Researcher: Which surface of the target does this 72-residue minibinder cover?

Modeller: A stretch of helices and neighbouring loops on NusB, a transcription antitermination protein from Agrobacterium fabrum. Both the structures and the changes in binding are computed, not measured.

Researcher: Here is the target: MSDVENGGEPRQPSVKPANQRGAARLAAVQALYQMDVGGTGVMEVVAEYEAHRLGQEVDGDTYLKADPSWFRSIVSGVVRDQTKIDPLVRSALLEDWPLSRLDATVRAILRAGTFEILERKDVPVAVIVTEYVEIARAFFEHDEPKLVNAVLDRIAKQVRGEAKR

And the starting binder, our first parent sequence: MSEKIKEELEEELKKLLKFLKKHKSLSESIKEVLLQQVKSMLKMVKEPDFDEKEEKFVRFSIKFIMKLLAKH

This is the structural model for those sequences.
Amino acid sequence: MSDVENGGEPRQPSVKPANQRGAARLAAVQALYQMDVGGTGVMEVVAEYEAHRLGQEVDGDTYLKADPSWFRSIVSGVVRDQTKIDPLVRSALLEDWPLSRLDATVRAILRAGTFEILERKDVPVAVIVTEYVEIARAFFEHDEPKLVNAVLDRIAKQVRGEAKR
Amino acid sequence: MSEKIKEELEEELKKLLKFLKKHKSLSESIKEVLLQQVKSMLKMVKEPDFDEKEEKFVRFSIKFIMKLLAKH
């Protein structure tokens, strides 16, 4: 007997690695922003986010989980490698001005994106750039997403010999 | 931790929750991440052991999310 009664379209599984990594990227940008603006240390930020902010069940509702290891890798990695990351970001800006002139959210996005370009060779440049531009578009309408795209693309050329396209 | 501070934070978080639920231009994945965070913070504020360290995290989260709402 064949199972011709498999039923209708099942609900999409709630967890895909790409969705969890995207959520982790947003959480990492948020954490980096808080460290930058608020002066909170990396250990305290990571502990808070892993305990409360990475997509746990709340009052019976299930939310998209941010991948905890991906989140921790980005946040801790930006801190560990800041002396390499920040000069790359600064050199990729066409205008010769300090990183402190950037909006703090833009700076967090650029730091996280640069970390992934440097350390996540398993992730295509196009995916990294697209994901961080999407985060920028959530907060800004016009110039900042274009800046994020241009800066990360330029860093990818320098670091990997490739660009988004 | 004073009850006045907890009530202030709870009110702010409820306003954020309402704005996030009605926000049209956010991608669904971004909206879902931020909604979960706001709901989690609402529970934290009500806990008896809510302290100044947690208050700092909540206030910065509000500031971060408010930047998104100021754009829209």

Every swap is in the binder. Is Lys39→Asn with Phe57→Arg worth synthesizing for tighter binding?

Modeller: No, it is predicted to bind far worse. Binder Lys39 forms a salt bridge with target Asp61, and binder Phe57 lies against target Gln34, Val45 and Glu48. The mutant cannot be placed reliably, so its contacts are unknown.

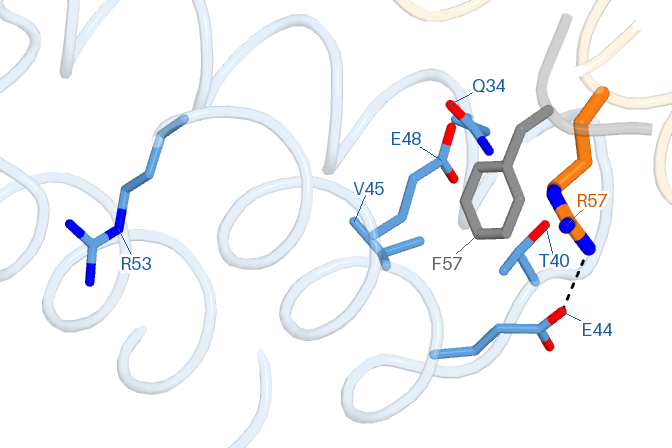
Phe57→Arg near target Gln34, Val45 and Glu48, with the old side chain gray, the new one orange and target residues blue. In every panel, a dashed line is a polar contact in that particular model; the text counts only contacts that most of the models share.

Researcher: Any binding penalty from Leu35→Ile with Leu68→Val?

Modeller: Yes, a predicted penalty. Binder position 35 loses its faint touch on target Tyr63, while the valine keeps target Phe139 and adds Ala138. Binder Glu32 and Gln36 lose hydrogen bonds to the target backbone, which may be the cost.

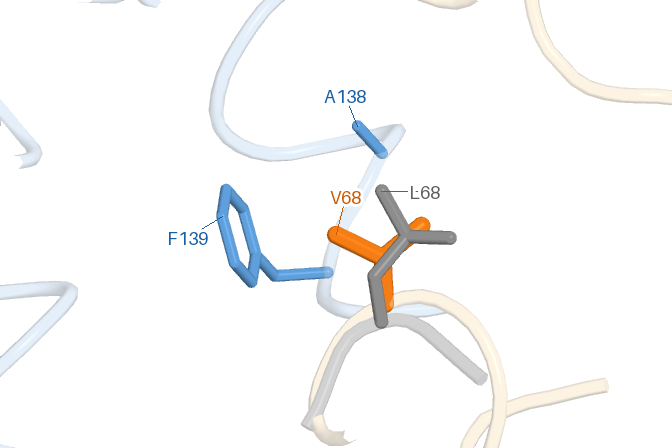
Leu68→Val beside target Ala138 and Phe139.

Researcher: Will the target be bound less tightly after Leu34→Gln with Phe64→Leu?

Modeller: Yes, far less tightly in the prediction, with no dependable pose. Binder Leu34 rests on target Leu26, and binder Phe64 sits among target Val29, Gln30, Tyr33 and Phe139. Both swaps plausibly reduce hydrophobic packing.

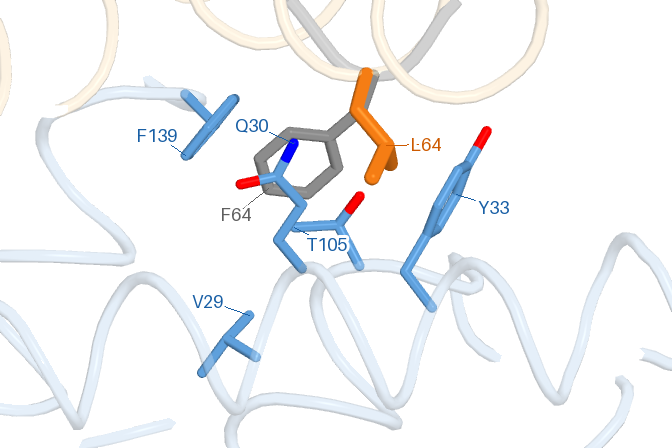
Phe64→Leu laid onto the parent's pose, among target Val29, Tyr33 and Phe139.

Researcher: How would Leu34→Ala with Lys56→His change the interaction?

Modeller: It is expected to weaken it greatly. Alanine no longer reaches target Leu26, and histidine loses the lysine's hydrogen bond to the backbone of target Gly38. Either loss could be responsible.

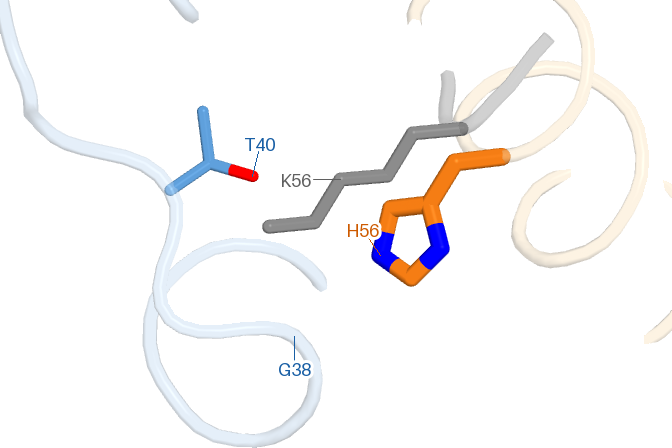
Lys56→His near target Gly38 and Thr40.

Researcher: Is Phe57→Ser with Phe60→Tyr worth making?

Modeller: Yes, binding is predicted to improve, and this becomes the parent sequence. On binder helix 3, serine replaces the ring's packing with hydrogen bonds to target Gln34 and Arg53, while tyrosine stays against target Val37 and Gly38. A small hydroxyl may suit that polar patch, though neither swap is isolated.

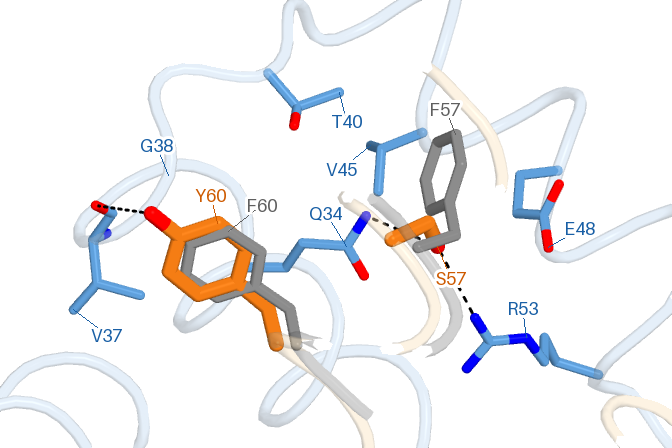
Phe57→Ser and Phe60→Tyr with target Gln34, Val37, Gly38 and Arg53.

Researcher: Any penalty from Lys63→Trp with Phe64→Ser?

Modeller: Yes, a large computed one, and the mutant's placement is uncertain. Binder Lys63 only grazes target Tyr33, so I suspect the removal of the well-packed ring at 64, although the bulky tryptophan could contribute.

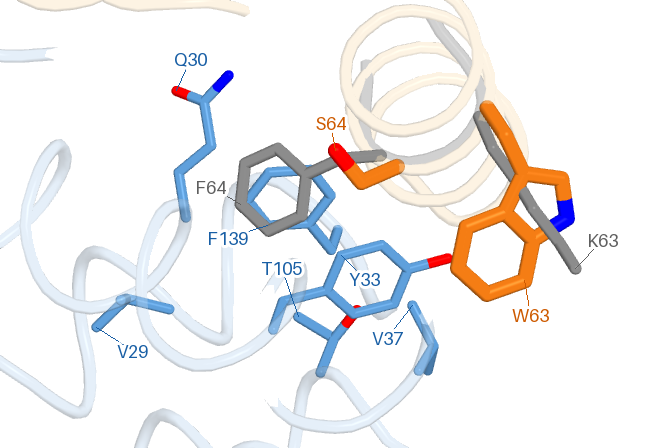
Phe64→Ser and Lys63→Trp laid onto the parent's pose, near target Tyr33, Val37 and Phe139.

Researcher: Will the target be held less tightly after Glu32→Ala?

Modeller: No, about equally tightly, as modelled. Alanine gives up packing and a backbone hydrogen bond at target Leu64, suggesting that those contacts add little. The parent sequence keeps its glutamate.

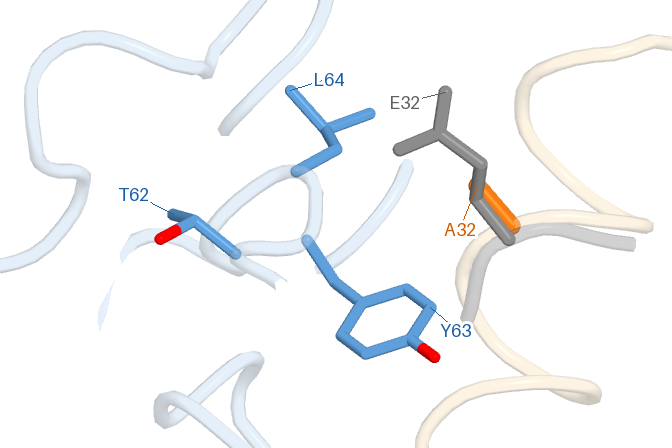
Glu32→Ala beside target Tyr63 and Leu64.

Researcher: What would Lys39→Arg with Met44→His do to the interaction?

Modeller: Weaken it, by prediction. Histidine gains hydrogen bonds to target His52 and Arg53, but arginine loses the lysine's salt bridge to target Asp61 and hydrogen bond to Tyr63. Positive charge alone may not satisfy that loop.

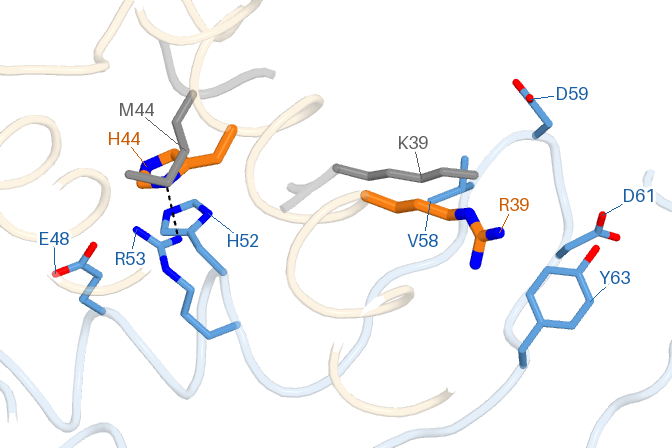
Lys39→Arg and Met44→His with target His52, Arg53, Asp61 and Tyr63.

Researcher: Is the Gln36→Glu mutant worth synthesizing?

Modeller: No, its predicted binding is far worse. The glutamine, on binder helix 2, fits against target Arg53, Gly55 and Tyr63, whereas glutamate only skims Gly55. Binder Lys39 also loses its salt bridge. A negative charge probably sits badly beside this acidic target loop.

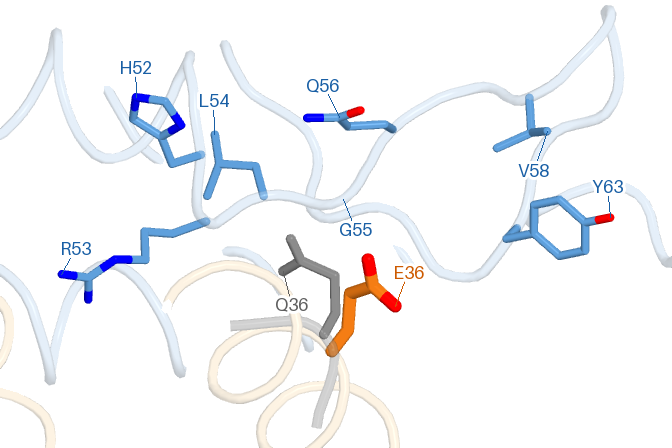
Gln36→Glu near target Arg53, Gly55 and Tyr63.

Researcher: Is there a penalty for Glu32→Ala with Lys67→Glu?

Modeller: Yes, a heavy one in the model. Glu32→Ala alone is neutral, which points to position 67. Lysine there pairs with target Asp103 and lies against Thr105 and Phe139. Glutamate instead hydrogen-bonds to target Tyr33, apparently a poor substitute for the charge pair.

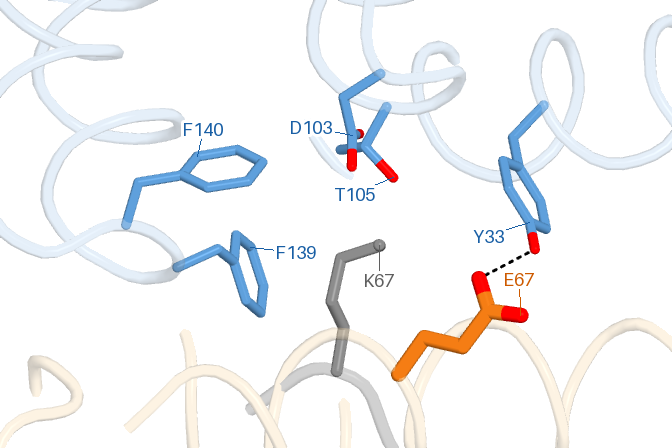
Lys67→Glu with target Tyr33, Asp103 and Thr105.

Researcher: Will binding be looser after Ser29→Asp with Tyr60→Phe?

Modeller: Yes, it is predicted to loosen. Aspartate settles against target Leu64 and phenylalanine regains target Gln34, but binder Leu26 and Ile30 both leave target Ala138. These contacts don't reveal which swap is responsible.

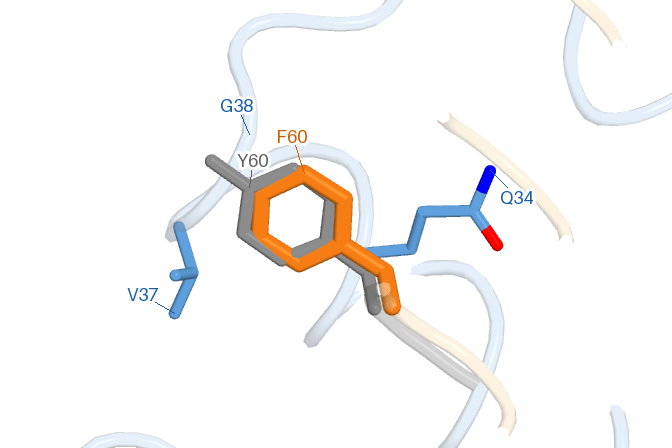
Tyr60→Phe beside target Gln34, Val37 and Gly38.

Researcher: How would Gln36→Trp with Phe64→Val affect the interaction?

Modeller: It would weaken it sharply in the prediction, leaving no trustworthy pose. Tryptophan may crowd the loop around target Gly55, while valine is probably too small to fill the space between target Tyr33 and Phe139.

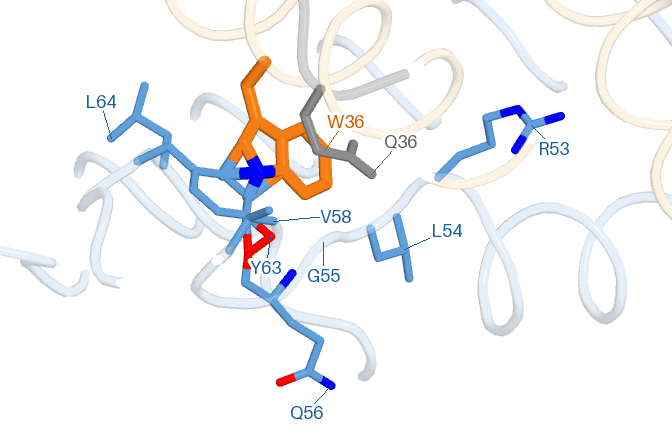
Gln36→Trp near target Arg53, Gly55 and Tyr63.

Researcher: Is Lys56→Arg worth making for a tighter binder?

Modeller: Probably not; modelled binding looks unchanged. Arginine lets go of target Gly38 and finds no lasting partner, so the lysine's hydrogen bond seems dispensable here. The parent sequence stays as it is.

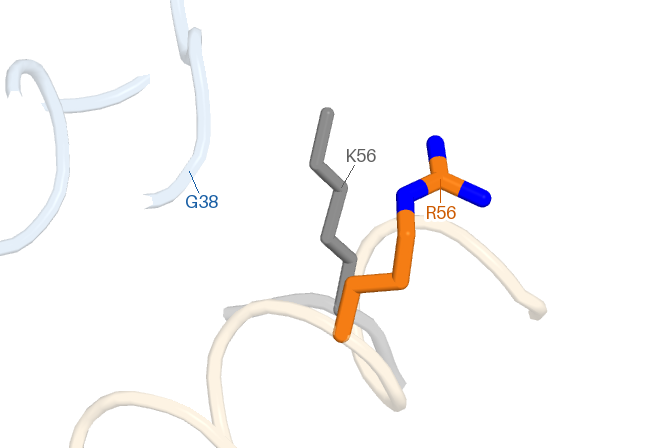
Lys56→Arg beside target Gly38.

Researcher: Any binding penalty from Ser29→Leu?

Modeller: None; it's a predicted bonus, and the swap joins the parent sequence. Serine only brushes target Leu64, whereas leucine packs against target Asn19, Gly22 and Ala23. Binder Glu28 also picks up target Pro13. The small glycine and alanine probably leave room for a larger hydrophobic side chain.

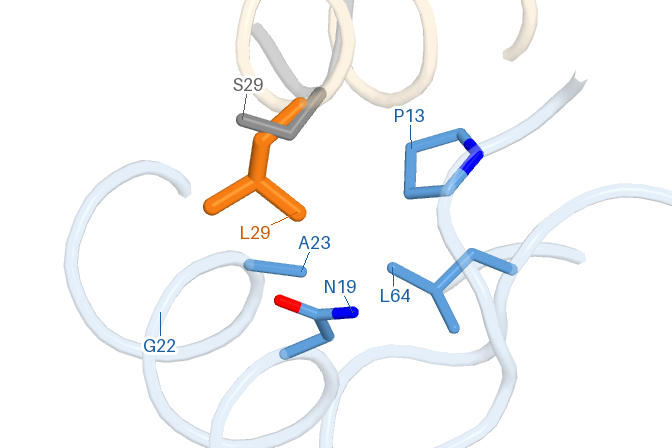
Ser29→Leu with target Asn19, Gly22, Ala23 and Leu64.

Researcher: Will the target be bound less tightly after Phe64→Thr with Lys67→Tyr?

Modeller: Yes, much less tightly, as computed. Both new side chains touch just target Tyr33. The ring's broad packing and the salt bridge to target Asp103 disappear together, and both probably matter.

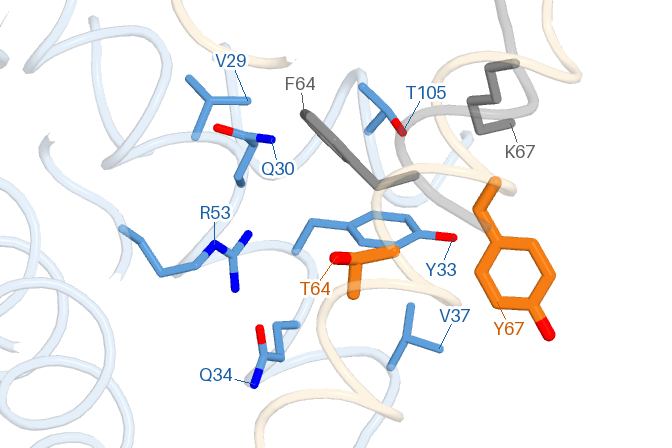
Phe64→Thr and Lys67→Tyr near target Val29, Gln30, Tyr33 and Thr105.

Researcher: How would Gln36→Thr with Lys39→Ala change things?

Modeller: The modelled interaction becomes far weaker. Both shorter side chains still touch the target loop, but the hydrogen bonds to target His52, Gly55 and Tyr63 vanish, along with the Asp61 salt bridge. Packing alone seems insufficient there.

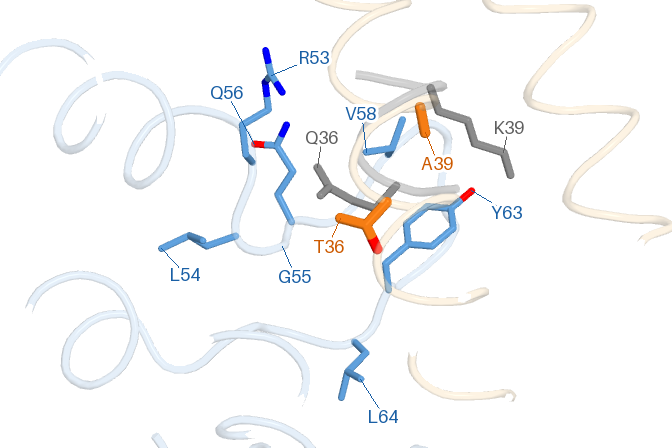
Gln36→Thr and Lys39→Ala beside target Gly55, Val58 and Tyr63.

Researcher: Does Phe64→Trp with Leu68→Ala merit synthesis?

Modeller: Probably not; predicted binding is about level, so neither swap is kept. Tryptophan preserves the phenylalanine's packing and adds a hydrogen bond to target Thr105, while alanine keeps target Phe139 but loses Ala138. A larger aromatic appears tolerated, though a gain and a loss could be cancelling.

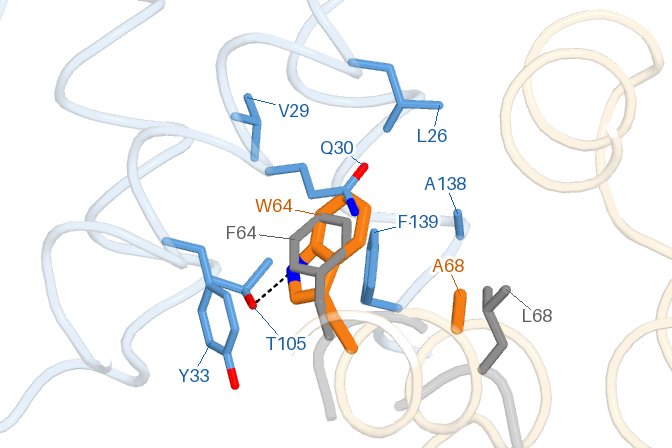
Phe64→Trp and Leu68→Ala with target Tyr33, Thr105, Ala138 and Phe139.

Researcher: Any penalty from Leu34→Phe with Met44→Gln?

Modeller: None; the prediction is a gain, making this the parent sequence. Phenylalanine stays on target Leu26, while glutamine retains target His52 and adds hydrogen bonds to target Glu48 and Arg53. An amide may suit those charged neighbours better than methionine, but either swap could supply the gain. It comes despite binder Glu54 now lying near the like-charged target Glu48.

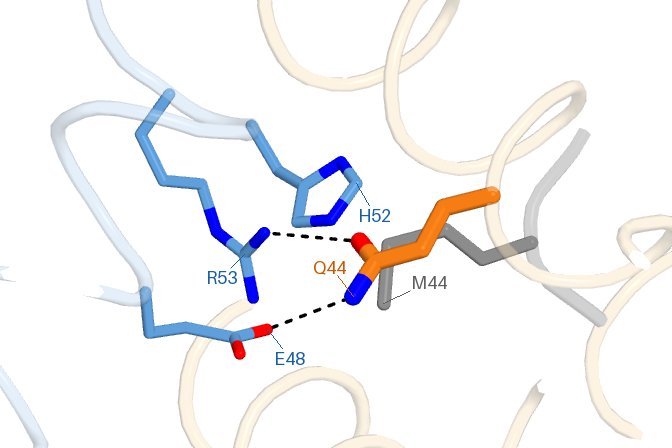
Met44→Gln with target Glu48, His52 and Arg53.

Researcher: Which design comes out best overall?

Modeller: That one, carrying Ser29→Leu, Leu34→Phe, Met44→Gln, Phe57→Ser and Phe60→Tyr. It is predicted to bind far better than the start, with a confidently modelled interface.

Its sequence is: MSEKIKEELEEELKKLLKFLKKHKSLSELIKEVFLQQVKSMLKQVKEPDFDEKEEKSVRYSIKFIMKLLAKH

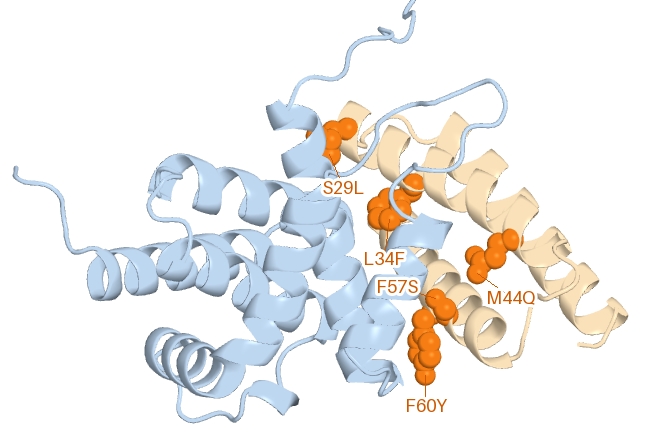
The final complex, with the target pale blue, the binder pale orange and side chains that differ from the start as orange spheres.

Researcher: So what does this target want from a binder?

Modeller: On binder helix 3, the predictions favor a large aromatic at 64, against target Tyr33 and Phe139, and lysine at 67, facing target Asp103. On helix 2, they favor leucine at 29, with glutamine at 36 and lysine at 39 along the target's acidic loop. Paired swaps also suggest a sizeable hydrophobic residue at 34, tyrosine at 60, and neutral hydrogen-bonding side chains at 44 and 57, around target Glu48 and Arg53. Binder positions 32 and 56 look more forgiving.

The predictions argue against negative charge at binder positions 36 and 67. They also disfavor replacing binder Lys39 or putting a smaller, nonaromatic residue at 64, although those changes only ever appear alongside another swap.